# A nanobody against a bacterial DUF86 protein

A tyrosine on one helix of the target, a bacterial DUF86 domain-containing protein, sits where the starting nanobody's CDR1 and CDR2 meet. Just before it in the chain runs a loop rich in acidic residues.

Target sequence: MSPEVVKKKLESITNYLNDLLPYKKITFDEFMQKHYEIERILELLVTTASDIVFHMISDKGEPSPASYKAAFLRAGELKIISKKLSESLALSAGLRNILVHEYEELDYKIVHKSIPSAIKDFTAFIKKLS

Starting nanobody: QWQLVESGGGLVQAGGSLRLSCTASGFISDINRAGWYRQTAGNEREWVALIQKSGSTLYADSVKGRFTISRDNAKNTVYLQMNSLKPEDTAVYYCTASRRSPSGIREFYWGQGTPVTVSS

A model of the two together, with the target as the first chain:
């Protein structure tokens, strides 16, 4: 992955955060009106950030992690991002797995409550890697 | 091509009942998550009810206790039983459904809508 592709992916994360920002303080009923859109934004944030993290782990000559969750945790171990941020993003990867696997029960209240922390965590991710 | 077809809308007096149906066409045996939205003129669609493949349900506060969503997986059909209807329930009602394609891509579908008018 070239430096230009990493920059483009960071710009994409910025755009997804801008799309998510209006939903930071919405009520649960308002969340349910937009829940498919918000679910997609959350999925895109995790997927795009993990792509960058996989690349940076590979650039350090390290083995490819087996999952998005493992990739974020490994990025903390390798000091690509802080340990605290890596743990928070690993939780977001777990949420993304639930969102993607439609035969699992989805707790919509948990998804709604995750919006503020997702904004915080992916904003910190961009700041660290810019 | 996958389609959703709503039926059962119409004109009803306040306090009355209607049952909406939504049938998926095509070969899909499973609706994974399904729901109902409604829209008044000049406004965005608002969520009404959702049912998951497990059968668990969720309702907007404005319809709790009056509306019941249910599904018949063998017929690929979702129902919305609407009781104790109010003039505020007047809207075009849209069915939604999701499934996972064989390639793993999440697909989301909307019906064309069925109008419901609740007169005072």
């Amino acid at each position: 992955m070239s430096p230009e592709v990493v920059k483009k992916k960071l710009e994409s994360i910025t755009n997804y955060l801008n799309d998510l920002l209006p939903y930071k303080k919405i009520t649960f009923d308002e969340f349910m009106q937009k829940h498919y859109e918000i679910e997609r934004i959350l999925e895109l944030l995790v997927t795009t950030a993990s792509d960058i993290v996989f690349h940076m782990i590979s650039d350090k000559g390290e083995p490819s992690p087996a999952s998005y969750k493992a990739a974020f945790l490994r990025a903390g171990e390798l000091k690509i991002i802080s340990k605290k941020l890596s743990e928070s993003l690993a939780l977001s990867a777990g949420l993304r797995n639930i969102l993607v696997h439609e035969y699992e029960e989805l707790d919509y209240k948990i998804v709604h409550k995750s919006i503020p922390s997702a904004i915080k965590d992916f904003t910190a991710f961009i700041k660290k890697l810019s | 091509q996958w389609q959703l077809v709503e039926s059962g809308g119409g004109l009803v007096q306040a306090g009355g009942s209607l049952r909406l149906s939504c049938t998926a066409s095509g070969f899909i045996s499973d609706i994974n998550r399904a729901g109902w939205y409604r829209q008044t003129a000049g406004n965005e669609r608002e969520w009404v009810a959702l049912i998951q493949k497990s059968g668990s349900t969720l309702y907007a506060d404005s319809v709790k206790g009056r509306f019941t969503i249910s599904r018949d997986n063998a017929k690929n059909t979702v129902y919305l039983q609407m009781n104790s209807l109010k003039p505020e329930d007047t809207a075009v009602y849209y069915c939604t459904a999701s499934r996972r394609s064989p390639s793993g891509i999440r697909e989301f579908y909307w019906g064309q809508g069925t109008p419901v008018t609740v007169s005072s």

All structures and outcomes here are computed from models of the complex, not measured. Numbering is sequential along each chain and follows no antibody scheme.

## CDR1 and CDR2 around target Tyr108

The first variant combines N32F and R33H in CDR1. Binder Asn32 rests against target Glu102, while Arg33 forms a salt bridge with target Glu39 and a hydrogen bond with Tyr108. In this variant, the predicted bond with the target is about as strong as in the starting design, which remains the parent. Phe32 meets target Tyr103, and His33 only grazes the site. New CDR2 contacts with target Glu104 may offset the lost salt bridge.

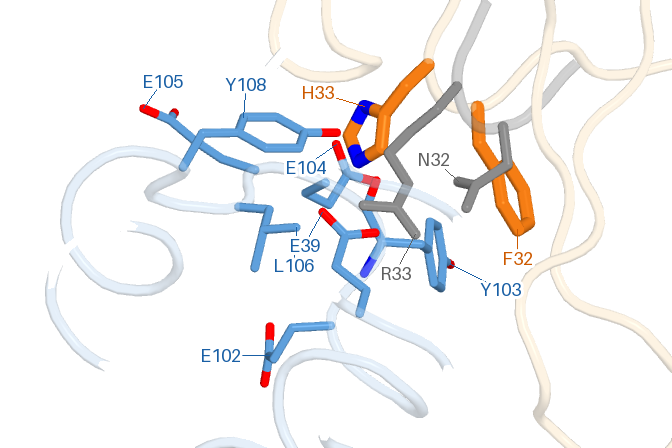
N32F and R33H, with old side chains in gray, new ones in orange, and target residues including Glu39, Tyr103 and Tyr108 in blue. These views use one predicted model apiece and draw its polar contacts as dashes; the text goes by what most predictions agree on, which may be fewer bonds.

L58Y changes a CDR2 leucine that lies against target Phe28, Met32 and Tyr108. With L58Y, the binder is predicted to hold the target more firmly, and this becomes the parent. Tyr58 still touches both aromatic rings and adds hydrogen bonds to the backbone of target Leu106 and Tyr108. Pairing a ring with a polar anchor probably explains the gain.

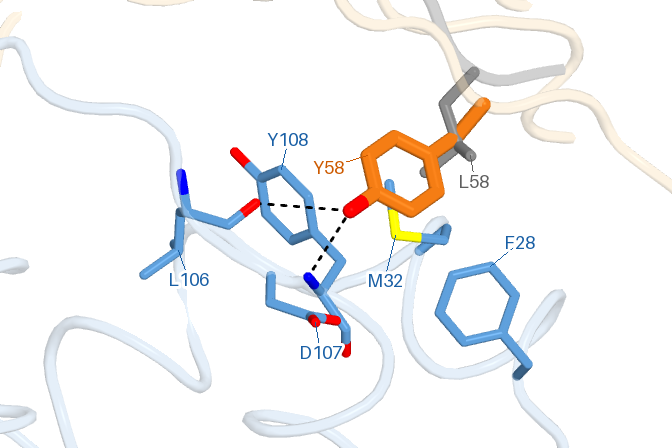
L58Y beside target Phe28, Met32, Leu106 and Tyr108.

R33W and L50Q replace the arginine that reaches target Glu39 and Tyr108 and a CDR2 leucine touching target Met32 and Tyr108. Predicted binding strength seems lower than for the parent. Both new residues meet target His35, and Gln50 keeps the Met32 contact. Losing the salt bridge and the Tyr108 contacts is a plausible cost, though the substitutions cannot be separated.

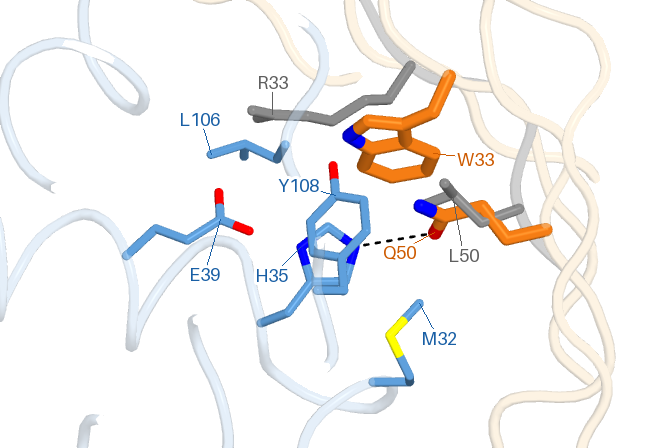
R33W and L50Q with target Met32, His35, Glu39 and Tyr108.

N32W comes with Q52H. In this parent, Asn32 touches target Tyr103, and CDR2 Gln52 lies along target Glu105 and Tyr108 while hydrogen bonding to the Leu106 backbone. The variant's modelled bond with the target is weaker than the parent's. Trp32 engages target Leu99 and the acidic loop, and His52 hydrogen bonds to Tyr108. The Leu106 hydrogen bond and some framework contacts disappear, which may outweigh those additions.

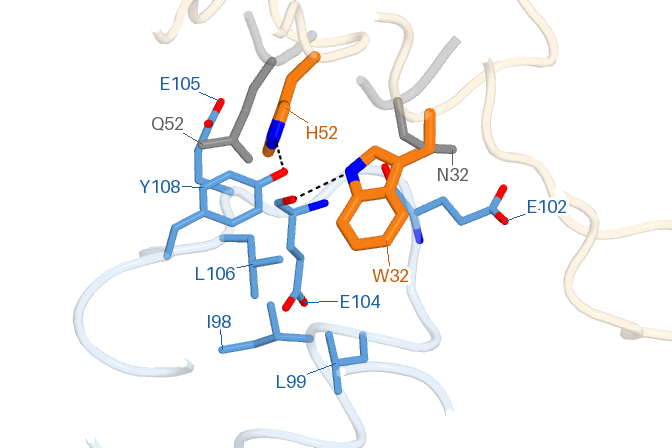
N32W and Q52H near target Leu99, Glu102, Glu104, Leu106 and Tyr108.

Y58R replaces the tyrosine that contacts target Phe28, Tyr108 and the nearby backbone. With Y58R, the binder is expected to hold the target far less firmly. Arg58 retains only Phe28, suggesting that a flexible, charged chain cannot stand in for the ring and its hydroxyl.

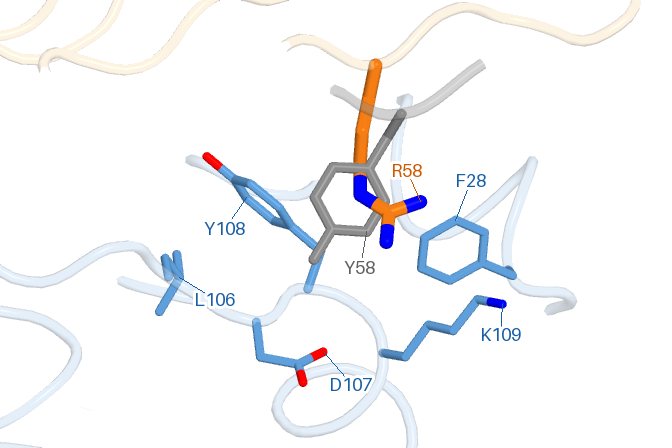
Y58R with target Phe28, Leu106 and Tyr108.

## Target Tyr36 and the acidic loop

S98I alters a CDR3 serine that has no lasting contact with the target. Computed binding strength seems higher than for the parent, and the substitution is carried forward. Binder Ile98 reaches target Tyr36, probably covering ring surface that the small, polar serine leaves open.

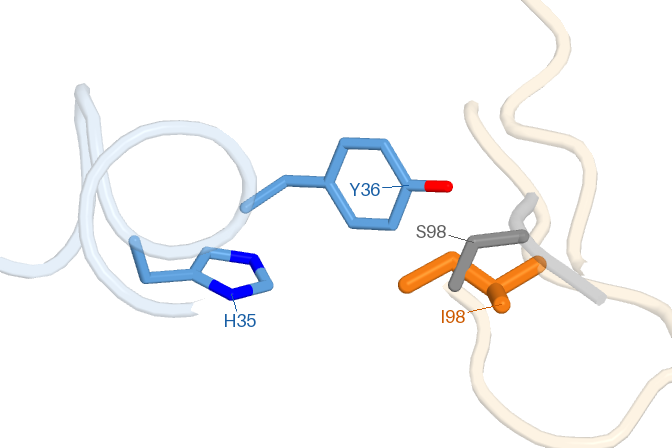
S98I beside target His35 and Tyr36.

Y58L and F108K change the tyrosine anchored at target Phe28, Leu106 and Tyr108, and a CDR3 phenylalanine resting on target Tyr36. In this variant, the predicted bond is weaker than in the parent. Lys108 still meets Tyr36, but Leu58 keeps only target Tyr108. The lost contacts point toward position 58, although this pair alone cannot establish that.

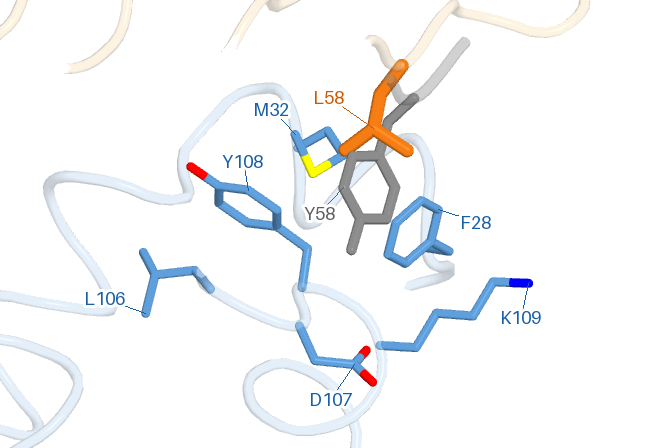
Y58L with target Phe28, Met32, Leu106 and Tyr108.

N32K and F108R put positive charges at binder positions touching target Glu102 and Tyr36, respectively. With both, the binder is predicted to grip the target more firmly, and the variant becomes the parent. Each side chain keeps its predecessor's partner, while binder Glu44 gains a salt bridge to target Lys34 and binder Arg106 settles against Tyr36. Added positive charge may suit this acidic site, and arginine's flat end can lie well against an aromatic ring.

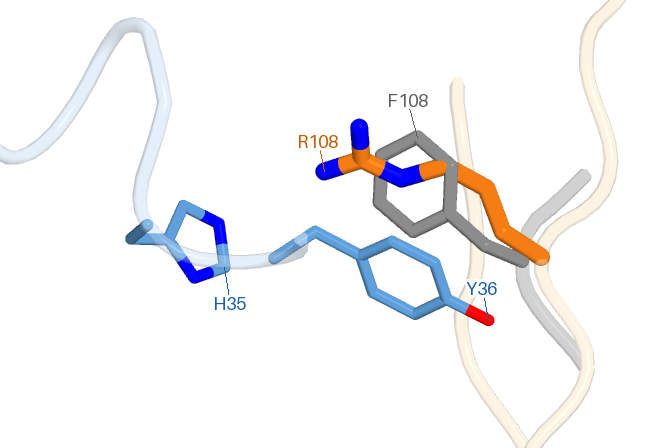
F108R beside target His35 and Tyr36.

Q52H, now alone, replaces the glutamine that touches target Glu105 and Tyr108 and bonds to the Leu106 backbone. Modelled binding strength seems lower than for the parent. His52 merely brushes Leu106, so the stiffer polar ring apparently replaces neither the packing nor the backbone hydrogen bond.

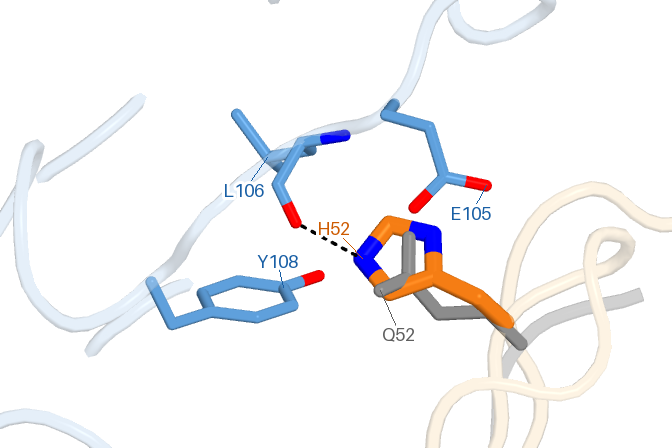
Q52H with target Glu105, Leu106 and Tyr108.

K32N and R108W remove the binder's charges beside target Glu102 and Tyr36. The computed bond with the target is weaker in this variant than in the parent. Asn32 adds a hydrogen bond to the Glu102 backbone and Trp108 stays on Tyr36, while binder Tyr37 loses its bond to the target Gln33 backbone. Reduced charge complementarity is a possible cause.

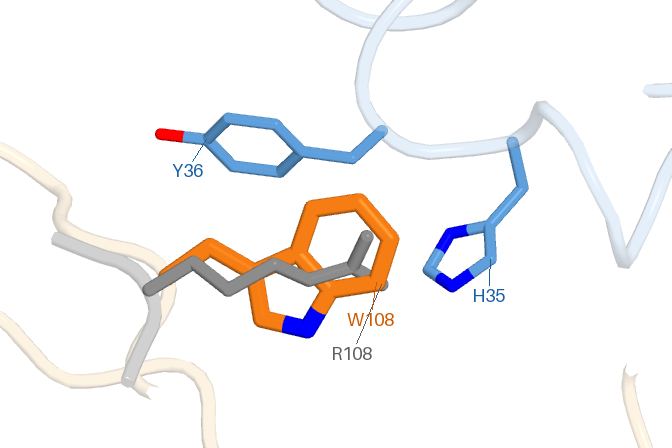
R108W beside target His35 and Tyr36.

## The CDR2 and CDR3 sides of the interface

Q52L and Y58L replace binder residues that hydrogen bond to the target backbone, at Leu106 and Tyr108 respectively. With this pair, the binder is predicted to hold the target far less firmly. Both leucines touch target Tyr108, and Leu52 also meets Glu105. The backbone bonds and the contact with target Phe28 are gone, which together may account for the drop.

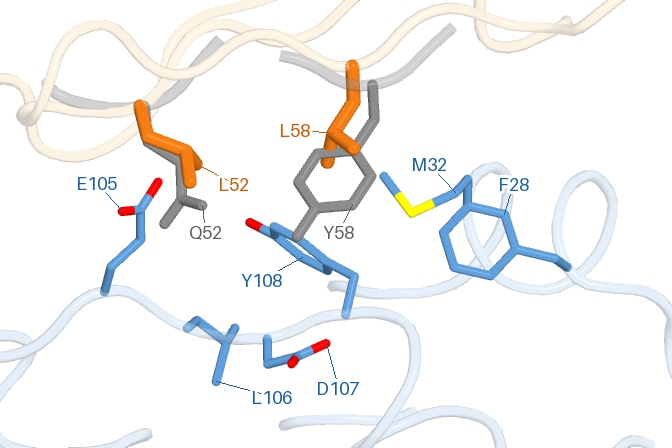
Q52L and Y58L with target Phe28, Glu105, Leu106 and Tyr108.

R106N shortens a CDR3 arginine that leans on target Tyr36 and forms a salt bridge with Glu39. Predicted binding strength seems about level with the parent, which is retained. Asn106 keeps only the hydrogen bond from its own backbone to Tyr36. New CDR2 contacts with target Tyr103 and Leu106 may compensate.

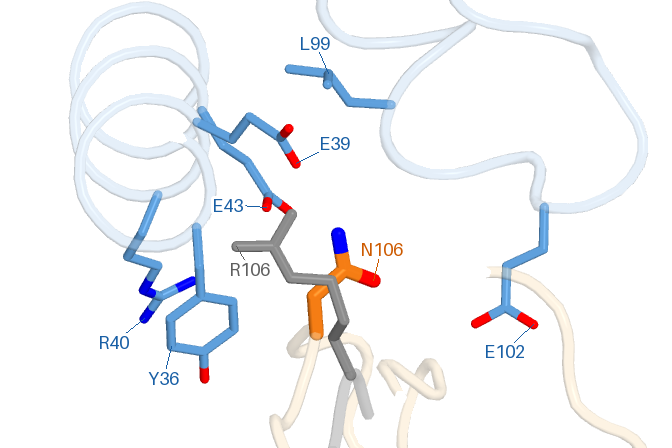
R106N near target Tyr36, Glu39 and Arg40.

I31F is paired with Q52L. CDR1 Ile31 has no consistent target partner, and Gln52 contacts target Glu105, Tyr108 and the Leu106 backbone. In this variant, the modelled bond is stronger than in the parent, and both substitutions are kept. Leu52 nestles against target Leu106 and Tyr108, and binder Tyr58 picks up target Met32. Nonpolar packing may repay the lost hydrogen bond. Phe31 still has no stable contact, but an indirect contribution cannot be excluded.

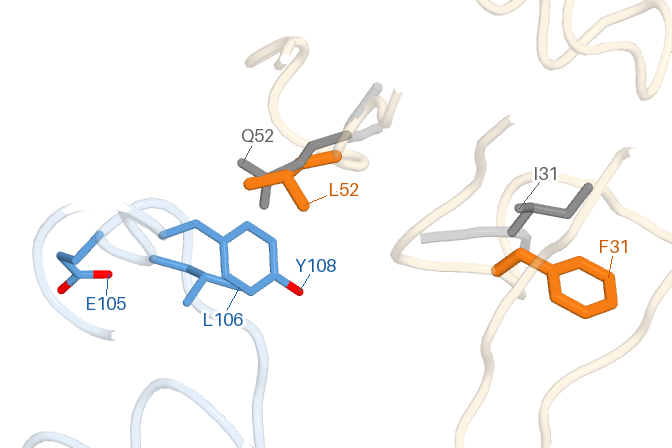
I31F and Q52L with target Glu105, Leu106 and Tyr108.

R106W and R108M replace the CDR3 arginines on target Tyr36, of which Arg106 also reaches target Glu39 and Arg40. With these substitutions, the binder is expected to hold on far less firmly. Trp106 touches target Tyr36, Val100 and Glu102 but cannot form the salt bridge. Met108 hardly reaches Tyr36, and binder Ile98 loses it. Both lost charge and looser packing around that ring probably matter.

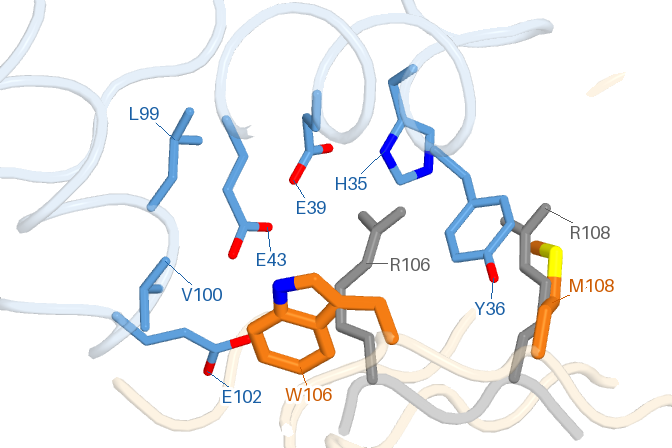
R106W and R108M with target Tyr36, Glu39, Val100 and Glu102.

R108F returns the binder arginine lying against target Tyr36 to the original phenylalanine. Computed binding strength seems far lower than for the parent. Phe108 touches the same ring, so the contacts do not explain the difference. An electrostatic benefit from arginine would fit the other variants at this position.

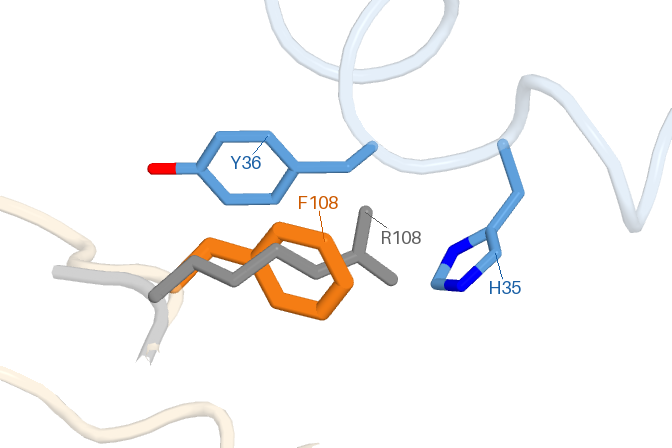
R108F beside target His35 and Tyr36.

Y58L, on its own, removes the tyrosine that now touches target Phe28, Met32 and Tyr108 and bonds to the Tyr108 backbone. In the Y58L variant, the predicted bond is far weaker than in the parent. Leu58 keeps only its packing against Tyr108. This suggests that Y58L also contributes to the losses in the earlier pairs containing it.

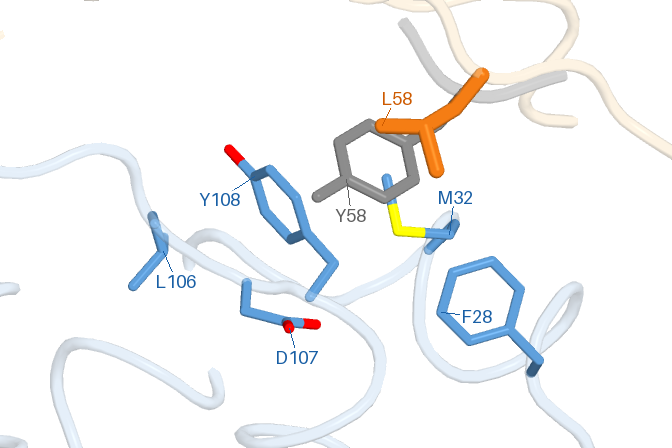
Y58L near target Phe28, Met32 and Tyr108.

K32R and Y58F exchange the lysine beside target Glu102 for arginine and remove the hydroxyl from the ring lying among target Phe28, Met32 and Tyr108. With both, the binder is predicted to hold the target far less firmly. Arg32 keeps the charge and the Glu102 contact, whereas Phe58 loses Phe28, Met32 and the backbone hydrogen bond. The hydroxyl may therefore position the whole ring, though its effect is not isolated here.

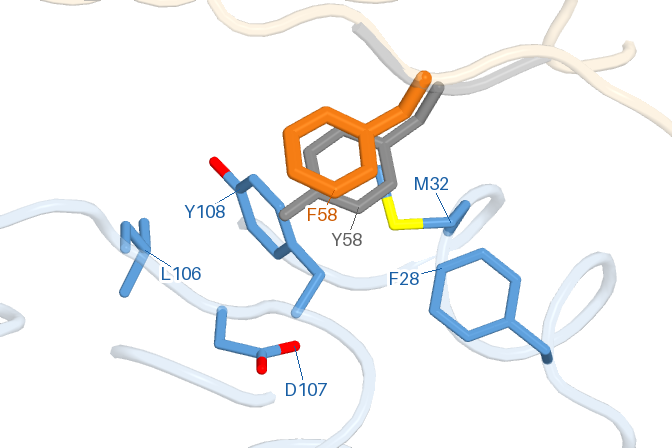
Y58F with target Phe28, Met32 and Tyr108.

## The whole interface

The best design carries I31F, N32K, Q52L, L58Y, S98I and F108R. It is predicted to bind far better than the starting nanobody, and its interface is modelled with confidence.

Final nanobody: QWQLVESGGGLVQAGGSLRLSCTASGFISDFKRAGWYRQTAGNEREWVALILKSGSTYYADSVKGRFTISRDNAKNTVYLQMNSLKPEDTAVYYCTAIRRSPSGIRERYWGQGTPVTVSS

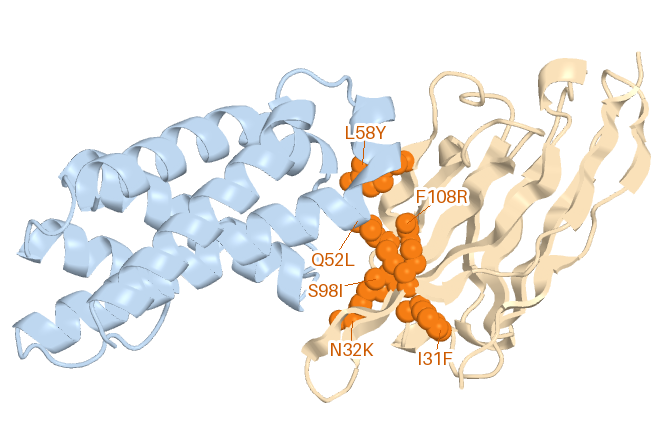
The final complex, with the target in pale blue, the binder in pale orange, and side chains that differ from the start as orange spheres.

The predictions favor a binder that covers both target Tyr108 and target Tyr36. Around Tyr108, the clearest preference is for tyrosine at binder position 58, which combines packing with a hydrogen bond to the target backbone. Leucines at 50 and 52 complete that patch, with Leu52 favored only in the company of Phe31 and Tyr58. Against Tyr36, single substitutions support isoleucine at binder 98 and arginine at 108.

Around these patches, the models favor positive side chains: binder Lys32 by target Glu102, Arg33 by Glu39 and Glu102, and the unvaried Arg100 by Glu43. Binder Arg106 also pairs with Glu39, although asparagine does about as well there. Framework Tyr37 and Trp47, also unvaried, hold the target helix around Met32 and Gln33.

The predictions argue against replacing binder Tyr58, placing histidine at 52, or putting a neutral hydrophobic residue at 108. Tryptophan at 32, 33 or 106 and glutamine at 50 also look unpromising, though each appears only alongside another substitution.